The target is a Spy0128 family protein from Bacilli, possibly a single domain of it.

Target sequence: MTNTYKAAETKATITATKALNGSTLKDDQFEFELKEGAKVVGTAKNKADGTVTFEDITYTEVGEHEYTVTEKAGNEAGVTYDSKSYTVKVKVTDNGQGQLEATVTDNNPTITNTYKAAETKATITAKKY

Starting nanobody (numbered sequentially along the chain): QVQLQESGGGVVGPGGSLRLACAFSGRTDGIIIFAWFRQTPGEERDFVAAIVRSNGVTSYGDFVEGRFTITRDNAKNTVNLQMNFLKPEDTADYYCAAIVFYRSSPPKTYWGQGTQVTVSS

Folding the sequences together gives this model.
């Protein structure tokens, strides 16, 4: 065994802001994935106020990490889902004083869905009965 | 850190209107969401309205039913809640909130002191 230098671990929190045009955003209405490559490393759901927070990620080594935040496609009527992938990068460095530090780039993307009510005769007839 | 001060609460009859204001001061650059919540004694705070800083998109609690409007005035550093067609069940303490995000930390919510709205017949 050898004694080697090891800096104390650090954490990063990846988040997003959810917006819904045209309707009321509700708690847990939409679901999100955090991926590193093809691997899903976290999931989260929105709050009604628009916040989306993934569980903390702990880093024990220097390095660079690239994540994507995506919204899981849903089937809620009238909703057009944001299908873009949002890249979030984490760079872990050693501060030279025994502590790792995480720098997060492009954190908290805004992910926006749009609601538009369908206008059909079938919809109108059902409401009257 | 950010500081919030509500104003505009009071007593009004059913069907009446009030306009609440929230003044933001201190460190405001990290605010990502401006919001209003309300609370009645013995209950948890209910979401009333929010506006997303980056794109201005608004959301409202279900009970609002189109009666309230959240707006932002960047020049005055305020967020307002216009409340119309007030009902007795809207009686509550109304809290302004700022959801603040910096770098790697989870978002944190900062609260004002609250302003009472009472709707009585």
């Amino acid at each position: 065994m050898t004694n080697t230098y090891k800096a104390a671990e650090t954490k990063a929190t990846i988040t997003a802001t959810k917006a819904l045009n045209g309707s009321t955003l509700k708690d847990d209405q939409f679901e999100f994935e955090l991926k590193e490559g093809a691997k899903v490393v976290g999931t989260a759901k929105n709050k009604a106020d628009g916040t989306v927070t993934f569980e903390d990620i702990t880093y024990t080594e220097v390095g660079e990490h690239e994540y994507t935040v995506t919204e899981k496609a849903g089937n809620e009527a009238g909703v057009t889902y944001d299908s873009k992938s949002y890249t979030v990068k984490v760079k872990v460095t050693d501060n030279g004083q025994g502590q790792l530090e995480a720098t997060v780039t492009d954190n908290n993307p805004t992910i926006t869905n749009t609601y538009k009510a369908a206008e059909t005769k079938a919809t109108i007839t059902a409401k009257k009965y | 850190q950010v500081q919030l001060q509500e104003s505009g609460g009071g007593v009004v009859g059913p069907g009446g209107s009030l306009r609440l204001a929230c003044a933001f001061s201190g460190r405001t650059d990290g605010i990502i969401i401006f919001a209003w919540f309300r609370q009645t004694p013995g209950e948890e705070r209910d979401f009333v309205a929010a506006i997303v800083r980056s794109n201005g998109v608004t959301s409202y609690g279900d009970f609002v039913e189109g009666r309230f409007t959240i707006t932002r005035d960047n020049a005055k550093n305020t967020v307002n809640l216009q409340m119309n067609f007030l009902k007795p069940e809207d009686t509550a303490d109304y809290y302004c909130a700022a959801i603040v995000f910096y770098r790697s930390s989870p978002p944190k919510t900062y609260w004002g002191q609250g302003t009472q709205v009472t709707v009585s017949s």

The binding outcomes and structures described here are computational predictions, and none has been measured.

Round 1 applies T58I/I99L to the starting nanobody, the initial template (the best design so far), and the variant greatly underperforms in silico. Binder T58 in CDR2 only grazes target L20, whereas I99 in CDR3 rests against target D49 and T51. Leucine branches differently from isoleucine and might fit less well, but the variant cannot be placed reliably and neither change is isolated.

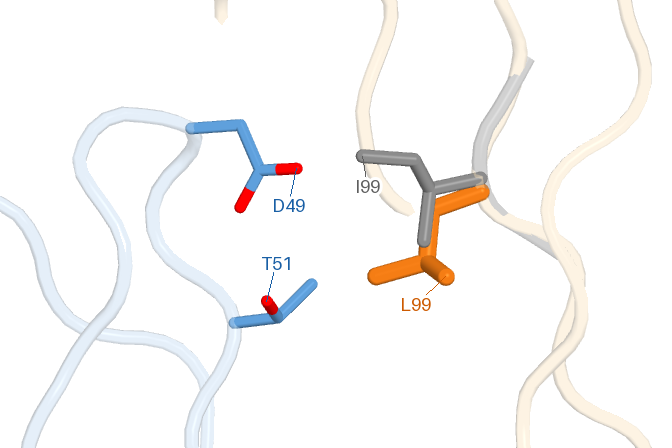
I99L overlaid on the earlier pose near target D49 and T51, with the old side chain gray, the new one orange and target residues blue. Here and below, any dashes link polar atoms that lie close in one sampled model; the text goes by what most predictions agree on, which may be fewer bonds.

Round 2 tests S104K/P106G in CDR3, with a large predicted loss. In the template, S104 touches target A12 and uses its backbone to hydrogen-bond with T13, which binder P106 also contacts. A long lysine beside a flexible glycine could unsettle this segment, although the new binding mode is uncertain.

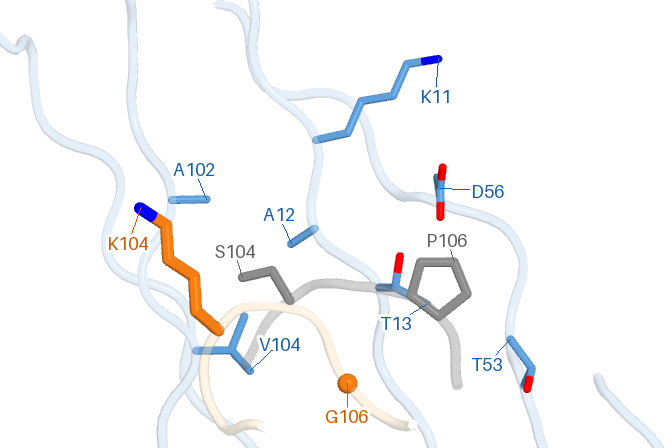
S104K/P106G near target A12, T13, A102 and V104.

In round 3, N55H/F101P is predicted to destabilize the complex severely. Binder N55 in CDR2 hydrogen-bonds to target T112, and F101 in CDR3 lies against target T15, N107 and N108. Histidine may miss the hydrogen bond and proline may distort the loop, but no dependable model distinguishes these explanations.

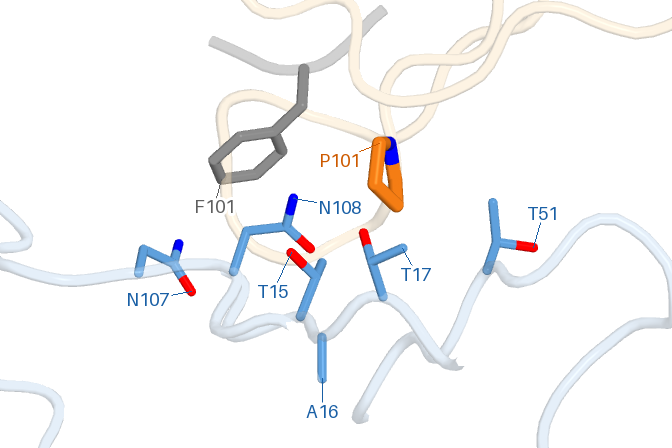
F101P overlaid on the earlier pose near target T15, N107 and N108.

Round 4 introduces I32V/F101H/R103P, and predicted affinity is higher. Binder H101 keeps the packing of phenylalanine and adds hydrogen bonds to target T15 and N107, plausibly suiting this polar patch. V32 in CDR1, like isoleucine, only skims target T17 and N108. P103 gives up arginine's backbone hydrogen bond to target N107 and just brushes that residue and target V104.

Elsewhere, binder I33, A50 and S59 gain contacts with target T51, D49 and L25, respectively, while S104 loses its hydrogen bonds to target T13 and P106 its packing there. The three changes share the credit and together enter the template.

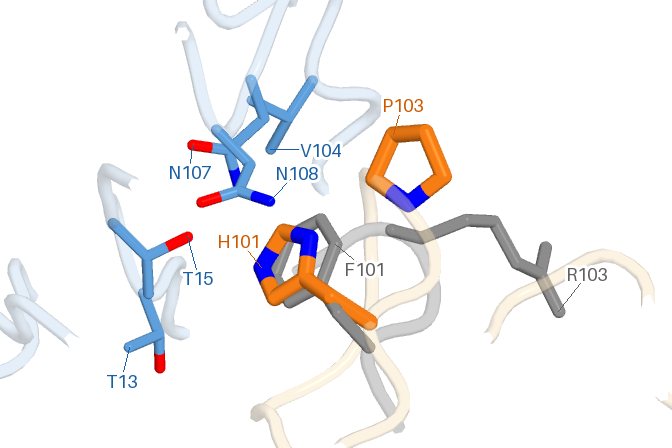
F101H/R103P near target T15, V104, N107 and N108.

Round 5 makes the single change I99Y, and the predicted effect is strongly negative. A larger aromatic ring replaces the isoleucine that meets target D49 and T51, and no credible binding arrangement emerges. This template apparently accommodates tyrosine poorly, for reasons the contacts do not reveal.

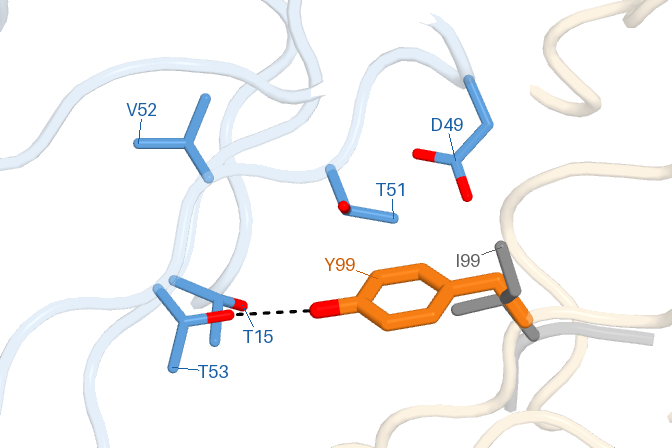
I99Y near target D49, T51 and T53.

With S54Y/V57T/T58Y in round 6, predicted affinity is far lower. In the template's CDR2, S54 hydrogen-bonds to target T110, V57 contacts target A19, and T58 lightly touches target S23. Two bulky rings and a more polar residue at 57 may disrupt this loop's fit, though the resulting geometry is unresolved.

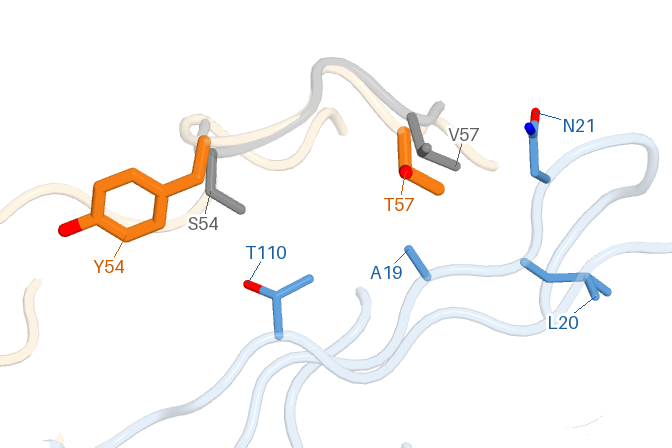
S54Y/V57T overlaid on the earlier pose near target A19, L20, N21 and T110.

Round 7 combines I33D/I99V/P103E and underperforms by a wide margin in silico. Binder I33 in CDR1 covers target T17, G50 and T51, so aspartate would trade nonpolar packing for a negative charge near target D49. Valine also shortens the side chain facing D49 and T51, and glutamate removes proline's backbone constraint. Any of these could contribute, as the variant has no trustworthy placement.

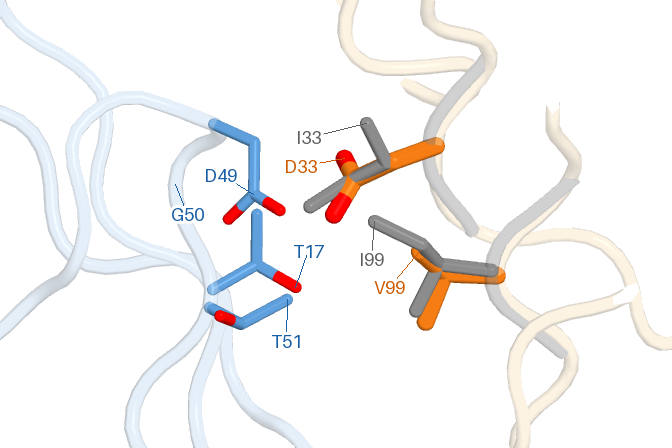
I33D/I99V overlaid on the earlier pose near target T17, D49, G50 and T51.

A large predicted loss follows V32Y/S104G in round 8. Binder S104 now hydrogen-bonds to the backbone of target V104, and glycine lacks its hydroxyl. Tyrosine adds bulk where binder V32 scarcely reaches target T17 and N108. Crowding or extra loop flexibility might be responsible, but the modelled complex is too uncertain to tell.

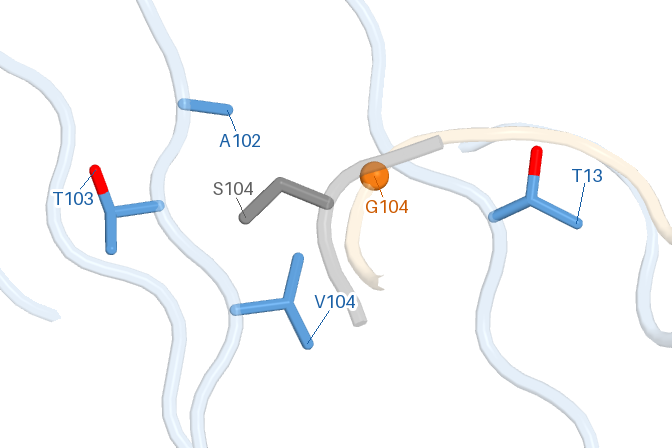
S104G near target T13, A102 and V104.

Round 9 pairs T58I/S104R and is predicted to destabilize the complex greatly. Binder T58 makes only marginal contact with target S23, while arginine replaces the serine bonded to the backbone of target V104 with a long, charged chain. No clear binding mode results. Both rounds containing T58I fare poorly, but each includes another change.

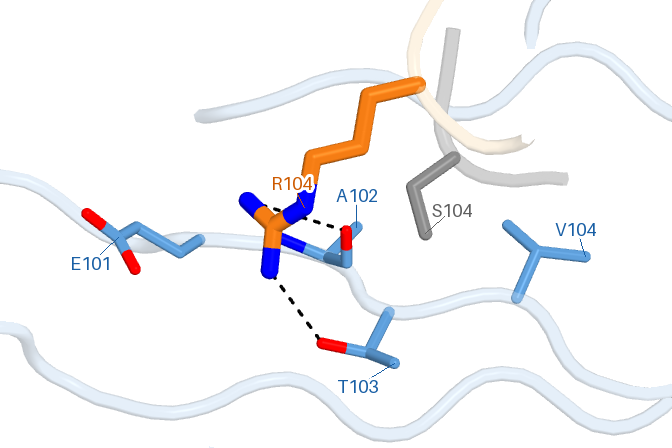
S104R near target E101, A102, T103 and V104.

For S59T/I99F in round 10, the predicted effect is again strongly negative. Binder S59 in CDR2 sits against target L25 and hydrogen-bonds to the backbone of A48, where an extra methyl group might not fit. Phenylalanine meanwhile enlarges the side chain facing target D49 and T51. Without a reliable structure, their contributions remain unclear.

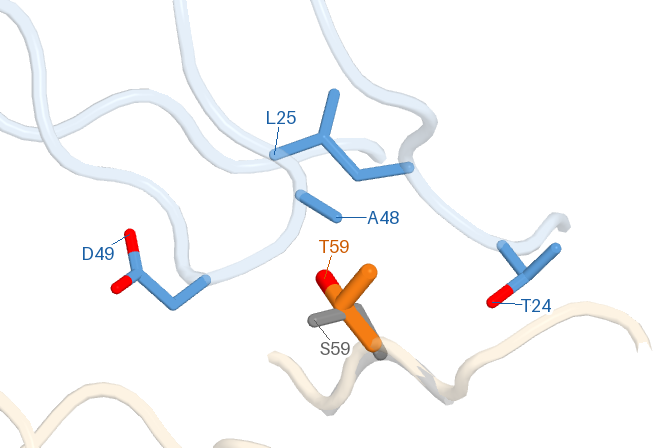
S59T overlaid on the earlier pose near target T24, L25, A48 and D49.

Round 11 tests S54N/I99L, giving much lower predicted affinity. Asparagine could in principle preserve serine's hydrogen bond to target T110, and leucine would reshape the packing at target D49 and T51, but the variant's position is poorly defined. I99L also appears in round 1, which casts suspicion on it without isolating it.

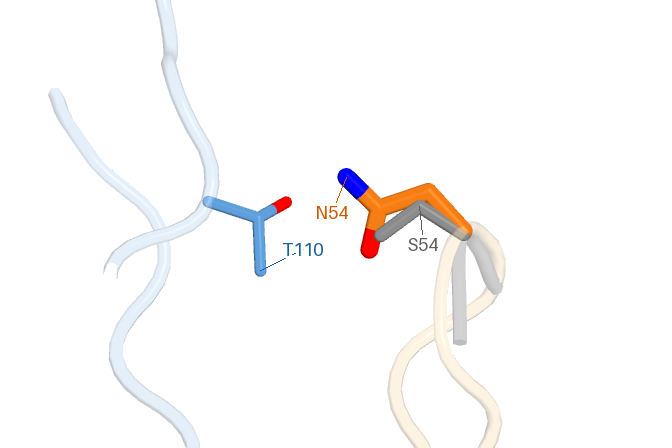
S54N overlaid on the earlier pose near target T110.

In round 12, S59E/H101N underperforms heavily in silico. Glutamate would put a longer, acidic side chain beside target L25 and A48, close to the acidic D49. Asparagine removes the ring that lies against target T15, N107 and N108 and hydrogen-bonds to the first two. Crowding or repulsion at binder position 59 is plausible, but no convincing complex supports either.

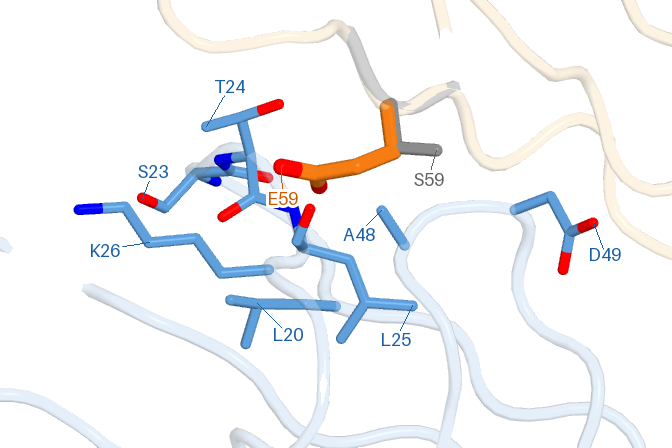
S59E overlaid on the earlier pose near target L25, K26, A48 and D49.

Round 13 changes only S104M and brings a large predicted loss. Methionine cannot reproduce serine's side-chain hydrogen bond to the backbone of target V104, and its length may be awkward against this strand. The variant's own contacts cannot be established.

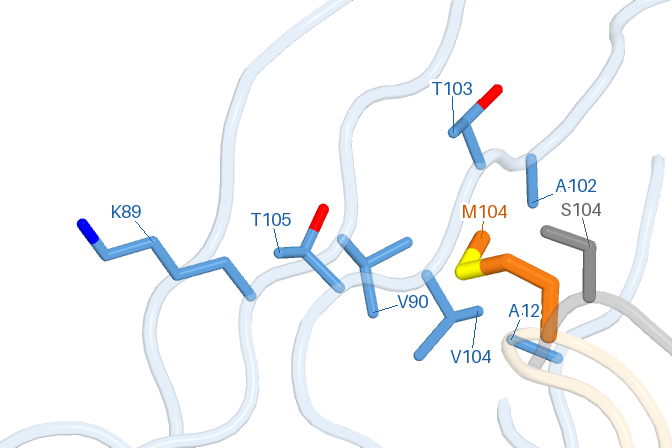
S104M near target A102, T103 and V104.

Round 14 introduces V32A/S104V, which is predicted to stabilize the complex. Binder A32 remains at the fringe of target T17 and N108. Binder V104 exchanges serine's hydrogen bond for packing against target A102 and V104, and restores a backbone-to-backbone hydrogen bond with T13. Binder H101 gains a hydrogen bond to target N108, P106 returns to target T13, and P107 shifts from T13 to T53.

Compact, beta-branched valine may suit this site better than glycine or the long lysine, arginine and methionine, although V32A could also contribute. Both changes join the template.

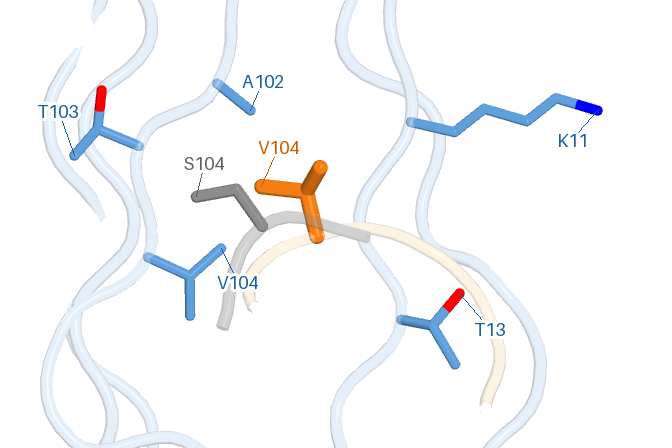
S104V near target T13, A102 and V104.

With S54N/I99Y in round 15, predicted affinity is much higher, and the pair is carried forward. Binder N54 retains the hydrogen bond to target T110. Y99 preserves the packing against target D49 and T51 and adds a hydrogen bond to D49, a natural partner for its hydroxyl. Binder P107 regains target T13, while P103 loses a backbone hydrogen bond to target N107, and binder V104 loses its bond to T13 and its contact with A102.

Both changes appeared in poorly performing variants, I99Y alone in round 5 and S54N in round 11. Tyrosine's benefit therefore seems to depend on N54, on the A32/V104 background, or on both.

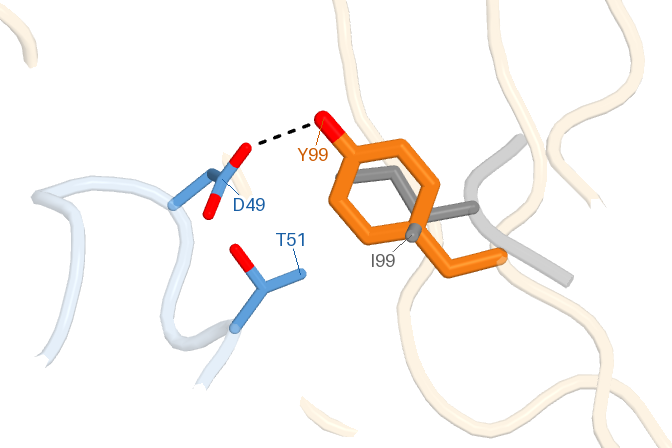
I99Y near target D49 and T51.

Round 16 makes the single change H101V, which outperforms the template in silico and is retained. By this stage binder H101 hydrogen-bonds to target T15 and contacts T15 and N108, whereas valine keeps only the N108 contact. Framework residue F37 gains packing against target D49, and binder P106 replaces P107 at target T13. The smaller side chain may let the loop settle differently, but the local contacts alone do not explain the predicted gain.

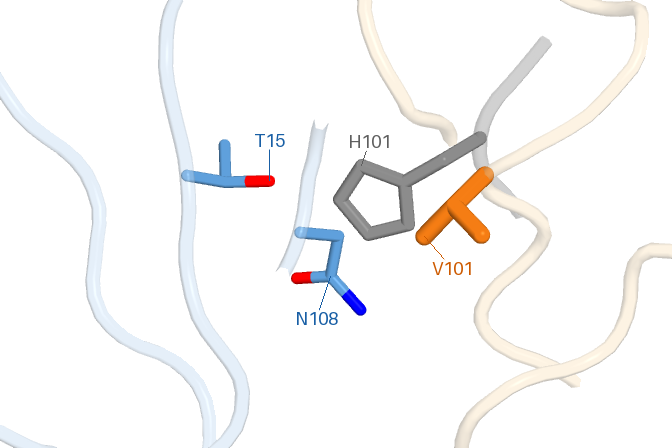
H101V near target T15 and N108.

The best design overall carries I32A/S54N/I99Y/F101V/R103P/S104V relative to the start. It greatly outperforms the starting nanobody in silico, and its interface is predicted with confidence.

Final sequence: QVQLQESGGGVVGPGGSLRLACAFSGRTDGIAIFAWFRQTPGEERDFVAAIVRNNGVTSYGDFVEGRFTITRDNAKNTVNLQMNFLKPEDTADYYCAAYVVYPVSPPKTYWGQGTQVTVSS

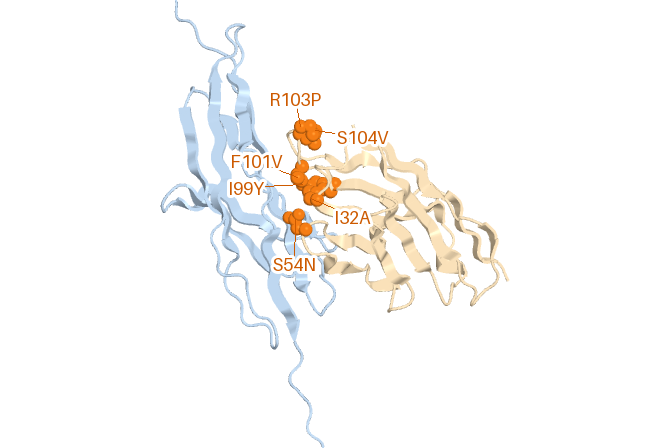
The final complex, with the target pale blue, the binder pale orange and side chains differing from the start as orange spheres.

The predictions favor a binder that combines nonpolar packing with well-placed hydrogen bonds across the target's threonine-rich strands and adjoining loops. Binder I33 and V52 cover target T17, with I33 extending to G50 and T51, while F37, F47 and A50 surround target D49. In CDR2, the small polar N54 and N55 bond to target T110 and T112, V57 meets target A19 through N21, and S59 fits against target L25 and the A48 backbone. Framework Y60 makes a backbone hydrogen bond to target T24, and D62 forms a salt bridge with target K26.

In CDR3, the predictions favor tyrosine at 99 against target T51, though only in a compatible background, and its hydrogen bond to D49 is absent from the final model. They also favor compact valines at 101 and 104, and retain P106 and P107 against target T13 and T15. They argue against glycine or long side chains at binder position 104, acidic residues at 33 or 59, bulky rings at 32, 54 or 58, leucine at 99 and proline at 101. Apart from methionine at 104, these cautions come from combined changes and remain tentative.